User: The target is a GDSL-type esterase/lipase family protein from an unclassified Clostridium.

Target sequence: MNIVCIGDSLTFGYGVNSNENWIHLVNSNLNLSLTNKGFNGDTTAGMLFRFYEDVTLNSPKYAFIMGGTNDFLLNYSVNNVIDNMESMLIEAKKNNIEVILGIQPAVIPQLANKYWMCSDYAKVNDRIQQYKNWLLTYSMQNSLIYINFYDVIQKSLLTYKENELYLDGIHLTSKGHKIMAETFITSLSSLK

Starting minibinder sequence: MKTYEELFLEEIGHFFKYLERLYQRYVNNSDDDDDDGAEERFIEELKQLAEQVRPTFSRFLRRQ

Structure prediction before any mutation:
Amino acid sequence: MNIVCIGDSLTFGYGVNSNENWIHLVNSNLNLSLTNKGFNGDTTAGMLFRFYEDVTLNSPKYAFIMGGTNDFLLNYSVNNVIDNMESMLIEAKKNNIEVILGIQPAVIPQLANKYWMCSDYAKVNDRIQQYKNWLLTYSMQNSLIYINFYDVIQKSLLTYKENELYLDGIHLTSKGHKIMAETFITSLSSLK
Amino acid sequence: MKTYEELFLEEIGHFFKYLERLYQRYVNNSDDDDDDGAEERFIEELKQLAEQVRPTFSRFLRRQ
């Protein structure tokens, strides 16, 4: 079963070794073929621009699509992200590619302010949460598989400290990637 | 509905914004007295970024 994963640095695996990123870990534990098309710093507009080349031409059974964090870091609205996502969904449907929607984890504002430009990271999180609500509603209305990294990471923070799961307030540690891999595997186990 | 050229111009804009973010991360890390690897990390991040965008730019230019 062929899955192309298009996304940003959370898909690329910024800050961890290639054998530690969650896509590699899933490939090691399931008889699936995940192709990593994550680009560091990418927005949903950038993903849309390259969707044909990176996803459609590969003719996968599934496309896993997760993005929007960099859009919100650039202060784009939730509606702007939704518009780009809907364009990718239309392209996938035209080409008989099934879609799995990823719900990205939140950022950690104090860590992000320490390592990156000072910014209103709480506002970024407000937009991530609004976008999460759209992803959940859209997935249920269209019978799409979704993978809720947001909720799983938030729950894990009840047990682990922020710096055990986040490198810099935006990107995840190897432990965070392990949790993402387990979440992906668990979410797909219902496909039999 | 955005044209292919409009998407490309947005991508150029976003490329420069991300480069600015990488530079700010370098500045923040280079103030660490015991961290002499910040320059190497920044250079590697620039290399990765260039490798990401090269096919995107080539694809647009070939469609001119």
């Amino acid at each position: 079963m062929n899955i192309v994963c298009i996304g940003d640095s959370l898909t690329f695996g910024y800050g961890v070794n290639s054998n530690e990123n969650w896509i590699h870990l899933v490939n090691s534990n399931l008889n699936l073929s995940l192709t990593n098309k994550g680009f560091n710093g990418d927005t949903t507009a950038g993903m849309l621009f390259r969707f044909y080349e990176d996803v459609t031409l590969n003719s996968p059974k599934y496309a896993f699509i997760m993005g929007g964090t960099n859009d919100f870091l650039l202060n784009y609205s939730v509606n702007n992200v939704i518009d780009n996502m809907e364009s990718m969904l239309i392209e996938a449907k035209k080409n008989n590619i099934e879609v799995i929607l990823g719900i990205q984890p939140a950022v950690i504002p104090q860590l992000a302010n320490k390592y990156w430009m000072c910014s209103d990271y709480a506002k970024v999180n407000d937009r991530i949460q609004q976008y999460k609500n759209w992803l959940l509603t859209y997935s249920m209305q269209n019978s799409l598989i979704y993978i809720n990294f947001y909720d799983v990471i938030q729950k894990s923070l009840l047990t682990y400290k922020e710096n055990e799961l986040y490198l810099d307030g935006i990107h995840l540690t190897s432990k965070g990637h392990k949790i993402m891999a387990e979440t992906f595997i668990t979410s797909l186990s219902s496909l039999k | 509905m955005k044209t292919y050229e409009e998407l490309f111009l947005e991508e150029i804009g976003h490329f420069f914004k991300y480069l600015e973010r990488l530079y700010q991360r370098y500045v923040n890390n280079s103030d660490d007295d015991d961290d002499d690897g910040a320059e190497e990390r920044f250079i590697e991040e620039l290399k990765q970024l260039a490798e990401q965008v090269r096919p995107t730019f080539s694809r647009f230019l070939r469609r001119q």

All structures and binding outcomes here are computed predictions, not laboratory measurements.

Does Y4F strengthen the binder's hold on the target?

Advisor: No, predicted binding stays roughly where it was. Tyr4, in the binder's first helix, rests against the target's Phe49, and phenylalanine does the same, so the hydroxyl appears dispensable. The starting design remains the running best.

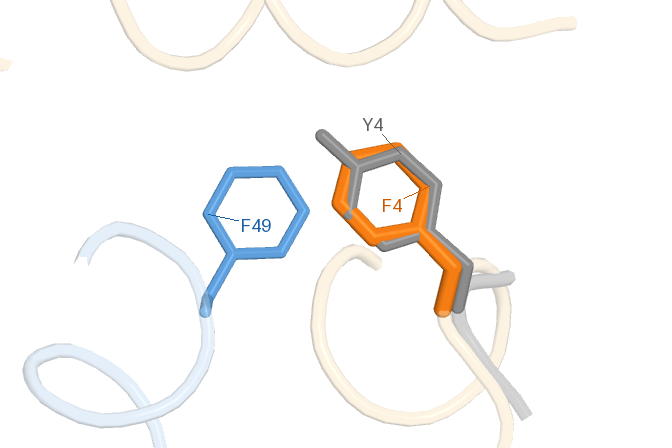
Y4F beside target Phe49, with the old side chain gray, the new one orange and target residues blue. The close-ups each come from a single predicted structure, whose polar contacts are dashed; the text follows the consensus of the predictions, so the two can differ.

User: What's the effect of L22F on binding?

Advisor: Negative, by prediction. Leu22 in the binder's first helix only grazes target Trp116, while phenylalanine lies against both Trp116 and Tyr14. Binder Arg21 loses its hydrogen bond to target Asn70, so the larger ring may disturb its neighbours. The change is dropped.

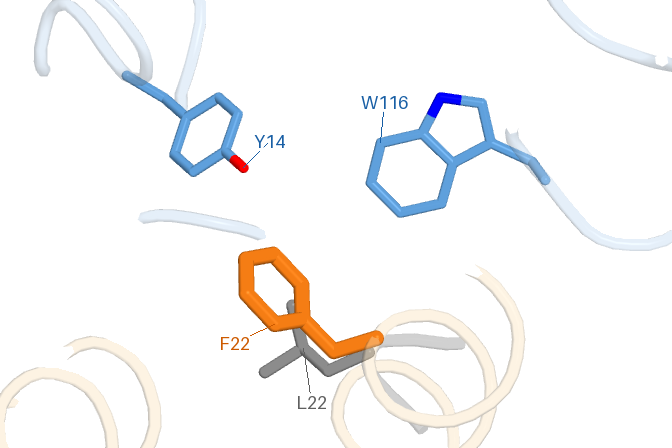
L22F with target Tyr14 and Trp116.

User: If R63F is introduced, what happens to binding?

Advisor: Predicted binding stays put. Near the end of the binder's second helix, arginine skims target Tyr52 and phenylalanine skims target Glu53. Neither seems to contribute much, and Arg63 stays.

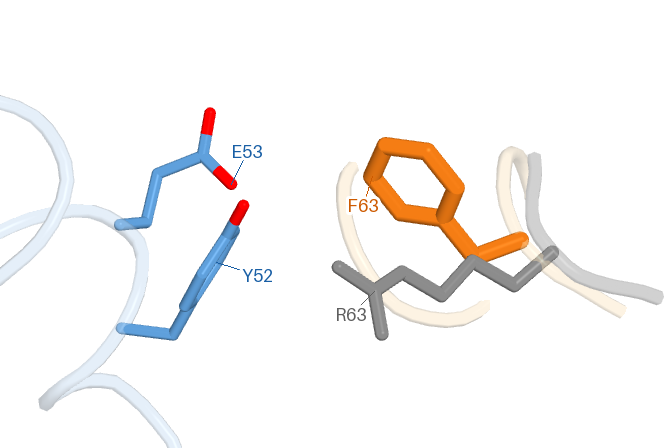
R63F with target Tyr52 and Glu53.

User: Do E11T and R25P together strengthen the hold?

Advisor: No, modelled binding gets weaker. In the binder's first helix, Thr11 removes a negative charge near target Asp42 and meets target Gly46. Pro25, however, gives up arginine's hydrogen bond to target Tyr14, contact with Trp116 and salt bridge with Asp168. Those losses and proline's tendency to break helices may be responsible, though this variant cannot separate the changes. It is set aside.

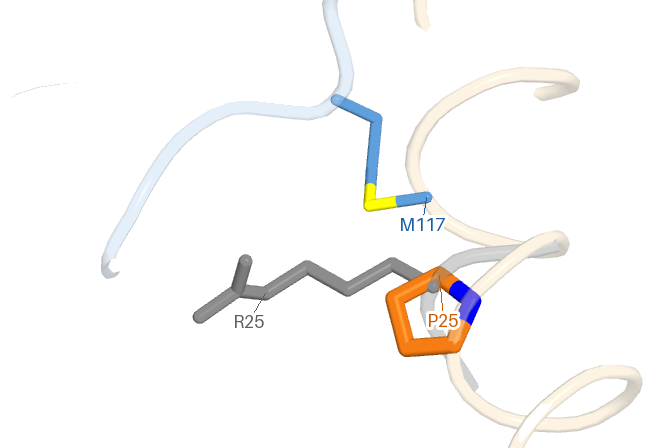
R25P near target Met117, with the old binder laid onto the new pose.

User: What is the effect of L7F with R21P?

Advisor: Negative, and strongly so in the prediction. In the running best, binder Leu7 sits against target Leu48 and Phe49, while binder Arg21 hydrogen-bonds to target Asn70 and touches Trp116 and Met117. The variant cannot be placed reliably and is discarded. Proline may distort the first helix, but the bulkier Phe7 could also matter.

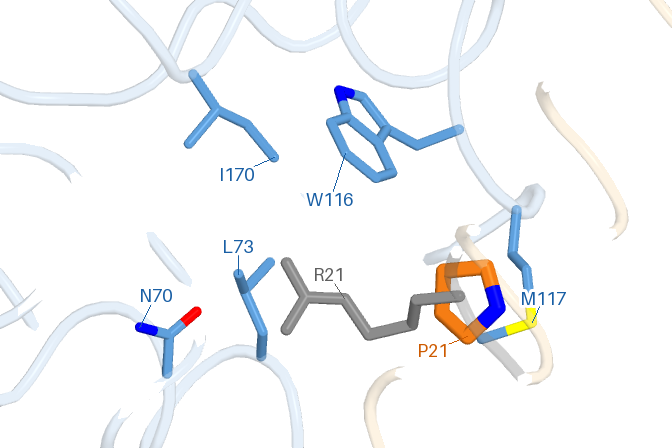
R21P laid onto the earlier pose, with target Asn70, Trp116 and Met117.

User: What happens to binding with L49H and F60N?

Advisor: Predicted binding decreases sharply, with no dependable bound arrangement, so neither is kept. In the binder's second helix, Leu49 has no lasting target contact and Phe60 only brushes target Phe49, so the contacts explain little. Polar replacements might weaken the binder's own hydrophobic core.

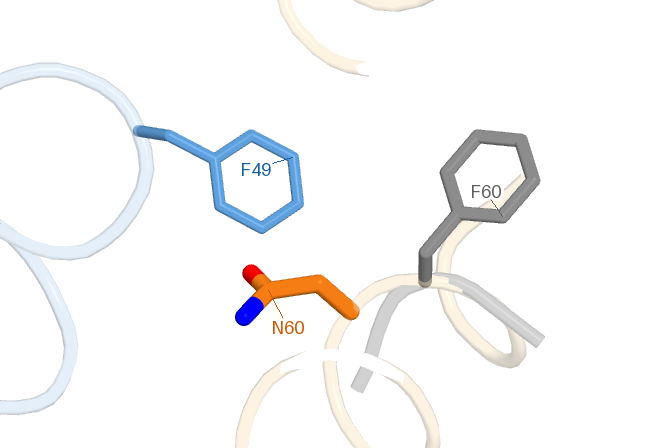
F60N laid onto the earlier pose, beside target Phe49.

User: Do E45Q and R59E tighten the hold?

Advisor: No, computed binding gets much weaker, and the pair is dropped. On the binder's second helix, Glu45 hydrogen-bonds to target Tyr14 and Arg59 leans on target Glu53. The variant's placement is uncertain, but glutamate could be repelled by the target's acidic Glu53 and Asp54. The part played by E45Q is unknown.

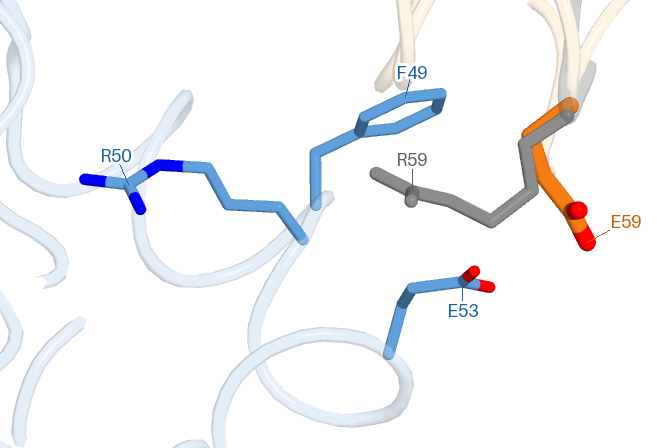
R59E laid onto the earlier pose, with target Phe49, Arg50 and Glu53.

User: What's the effect of F8I?

Advisor: Strongly negative, as modelled. Phe8 in the binder's first helix presses against target Phe49, and with isoleucine no convincing complex emerges. Hydrophobicity alone seems insufficient, perhaps because the flat ring's shape and reach matter. Phe8 stays.

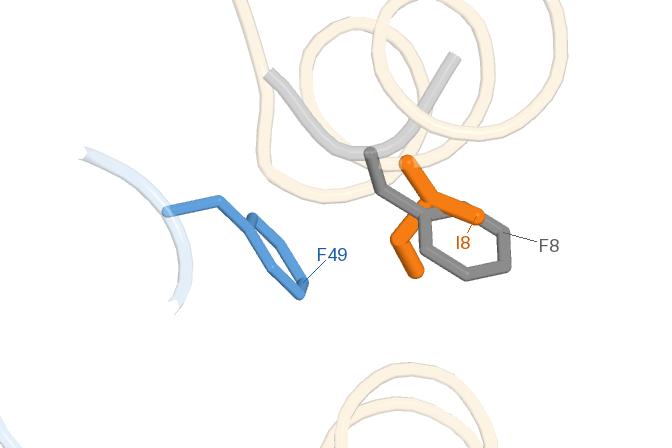
F8I laid onto the earlier pose, beside target Phe49.

User: Suppose Y18R goes in. What happens to binding?

Advisor: It is predicted to fall steeply. Tyr18, in the binder's first helix, lies across the target's Asn40 and Gly41. Glycine leaves the loop backbone accessible, which probably suits a flat ring better than a flexible, charged chain. The variant finds no trustworthy position and is dropped.

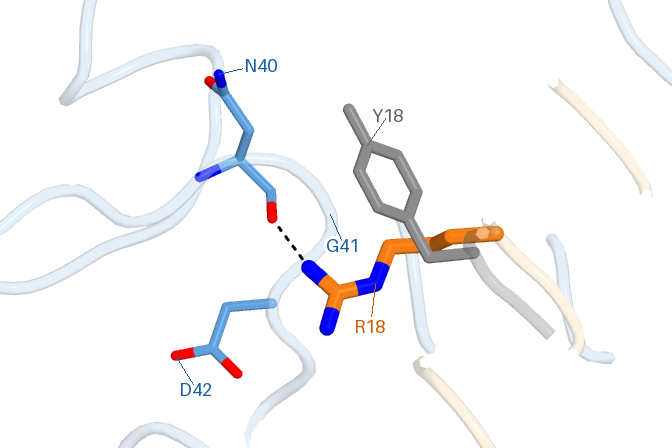
Y18R with target Asn40, Gly41 and Asp42.

User: Does H14N strengthen the hold?

Advisor: Yes, it strengthens predicted binding. In the binder's first helix, Asn14 keeps histidine's hydrogen bonds to target Thr43 and Tyr76 and its contact with Leu74. Binder Leu7 and Glu10 now reach target Ala45, and binder Arg59 forms a salt bridge with target Asp54. The smaller polar side chain may let the helix settle more snugly. This variant becomes the running best.

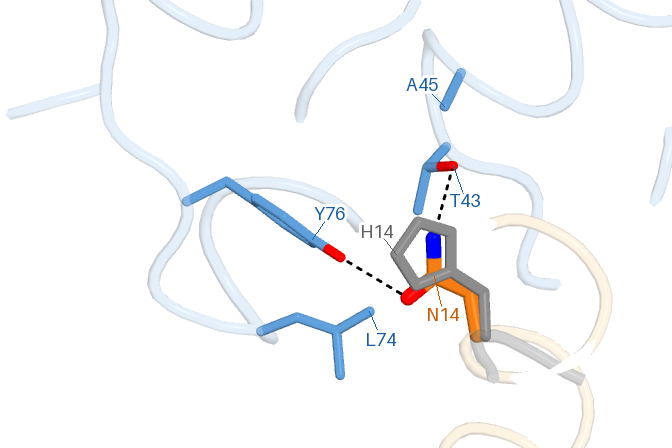
H14N with target Thr43, Ala45, Leu74 and Tyr76.

User: What's the effect of adding F8D?

Advisor: Heavily negative in the prediction, leaving no reliable complex. Aspartate puts a short, charged group where the binder's ring meets target Phe49. As with isoleucine, losing aromatic packing is a likely cause, and binder Phe8 is retained.

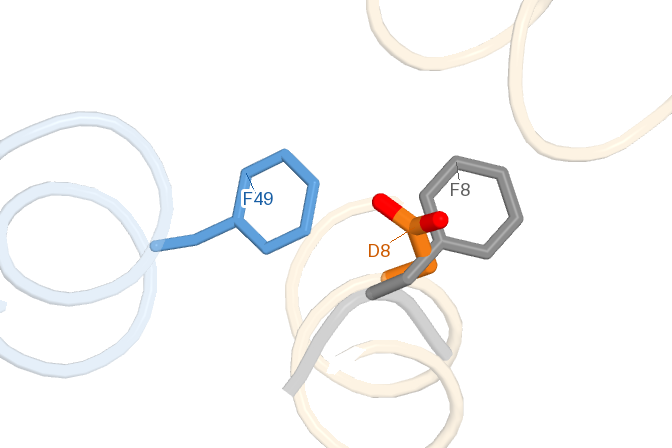
F8D beside target Phe49.

User: What happens to binding with F15Y?

Advisor: Modelled binding stays put. Phe15 in the binder's first helix makes no consistent target contact, and tyrosine only just reaches target Phe39, Asn40 and Asp42. Such glancing contact apparently adds little, so the running best is unchanged.

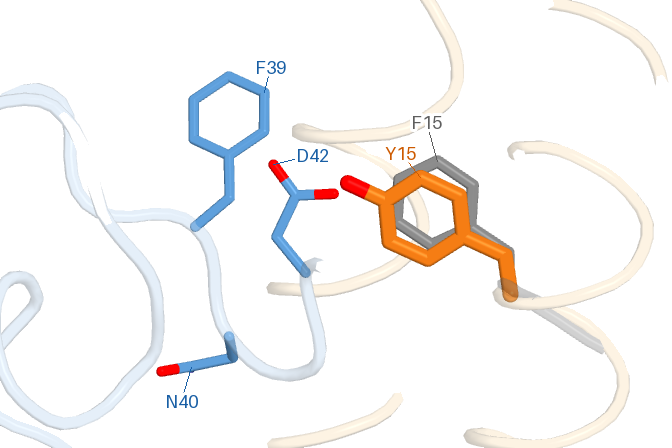
F15Y with target Phe39, Asn40 and Asp42.

User: Do R41Q and R59Y strengthen the hold?

Advisor: Yes, binding is predicted to strengthen. In the binder's second helix, Gln41 hydrogen-bonds to target Tyr14, where arginine has no stable contact. Binder Tyr59 keeps arginine's packing against target Phe49, Arg50 and Glu53, and trades the Asp54 salt bridge for a hydrogen bond and packing. Either change could drive the gain, which comes despite binder Asn14 losing touch with target Tyr76. Both join H14N in the running best.

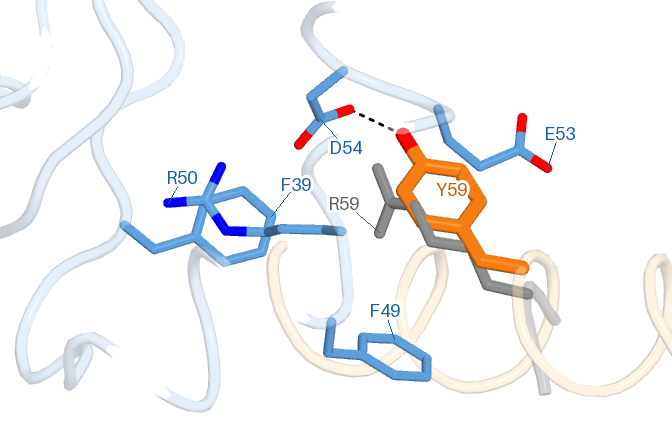
R59Y with target Phe49, Arg50, Glu53 and Asp54.

User: What do Y18R and R21K do together?

Advisor: Negative, by a wide predicted margin, with no credible placement. The binder gives up the Tyr18 ring over target Asn40 and Gly41, along with the Arg21 side chain that hydrogen-bonds to target Asn70 and touches Leu73. Y18R is already very damaging alone, so this says little about lysine. Neither is kept.

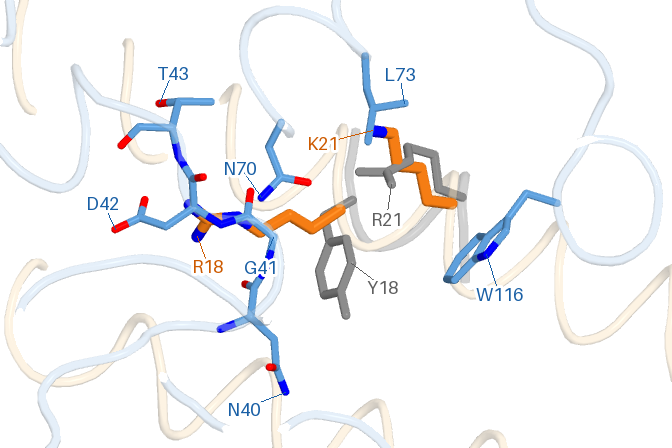
Y18R and R21K laid onto the earlier pose, with target Asn40, Gly41, Asn70 and Leu73.

User: If R21H and E45A are introduced, what happens?

Advisor: Computed binding decreases greatly, and the complex is too uncertain to read. Histidine may be too short to reach target Asn70 as binder Arg21 does, and alanine cannot reproduce binder Glu45's hydrogen bond to target Tyr14. Either could matter, and both are dropped.

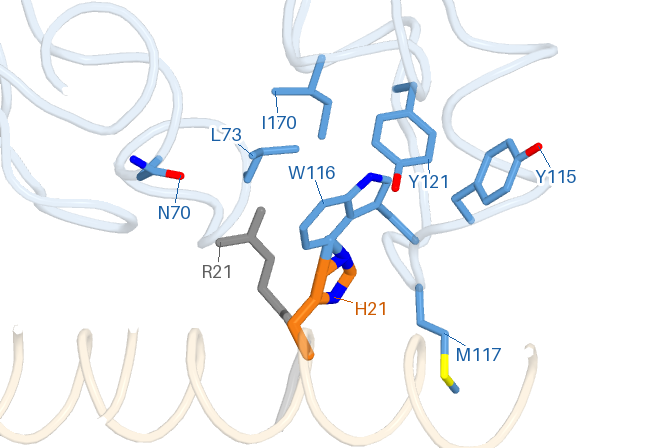
R21H with target Asn70, Leu73, Trp116 and Tyr121.

User: Does K17R strengthen the hold?

Advisor: No, predicted binding gets weaker. In the binder's first helix, arginine keeps lysine's contact with target Leu74 and adds a hydrogen bond to target Tyr76, as does binder Asn14. Binder Asn28 loses its bond to the backbone of target Trp116, but the contacts don't clearly explain the decline. Lys17 stays.

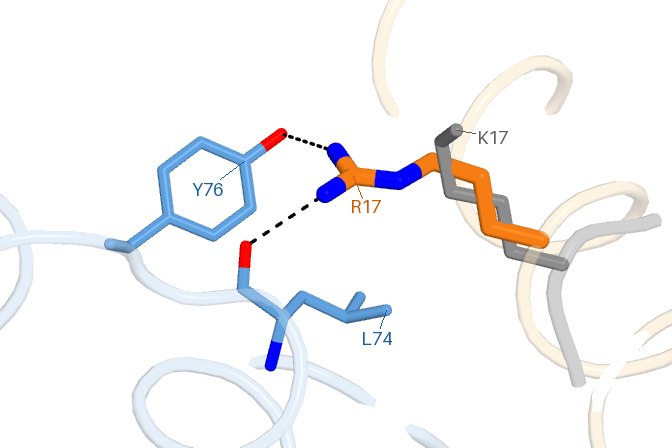
K17R with target Leu74 and Tyr76.

User: What's the effect of E11T by itself?

Advisor: Positive, according to the prediction. Like glutamate, binder Thr11 touches target Gly46, but it carries no negative charge near target Asp42, which plausibly relieves repulsion. Binder Asn14 regains target Tyr76, and binder Phe15 now meets Asp42, although some contacts go, including binder Arg62's salt bridge with target Glu53. The change is kept. It also suggests that R25P causes the earlier pair's decline, though the surrounding sequence differs.

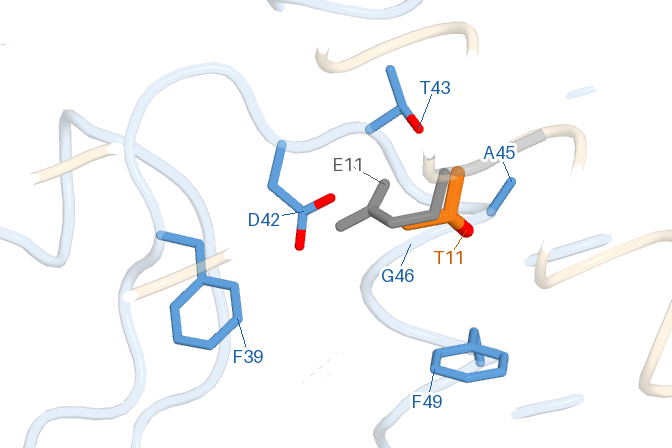
E11T with target Asp42, Ala45, Gly46 and Phe49.

User: Which design is best overall?

Advisor: The one carrying E11T, H14N, R41Q and R59Y. Its predicted binding is far better than the starting design's, and its interface is modelled with confidence.

Final sequence: MKTYEELFLETIGNFFKYLERLYQRYVNNSDDDDDDGAEEQFIEELKQLAEQVRPTFSYFLRRQ

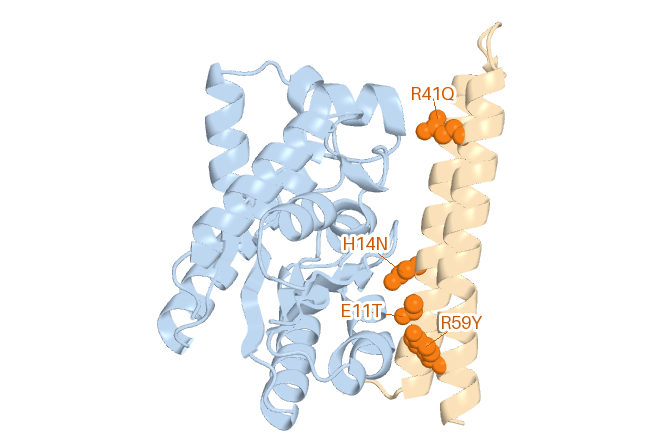
The whole final complex, with the target pale blue, the binder pale orange and the changed side chains as orange spheres.

User: What does this target want from a binder?

Advisor: The predictions favor a hydrophobic cluster around target Phe49, supplied by binder Tyr4, Leu7, Phe8, Thr56, Tyr59 and Phe60. Position 8 appears to need its ring, while position 4 takes tyrosine or phenylalanine.

Along the target's stretch from Asn40 to Gly46, they favor an aromatic ring at binder position 18, a small neutral residue at 11 and a compact hydrogen-bonding one at 14. Lysine does better than arginine at binder position 17, beside target Leu74.

Around target Tyr14 and Trp116, the best design uses long polar side chains: binder Arg21, Arg25, Gln41 and Glu45. Support for these, and for binder Leu7, Tyr59 and Phe60, comes only from contacts and paired changes.

The predictions argue against acidic side chains facing target Asp42 and extra bulk at binder position 22. More tentatively, they disfavor an acid near target Glu53 and Asp54, proline within the first helix, and polar replacements for binder Leu49 and Phe60. Extra contacts alone do not guarantee better predicted binding.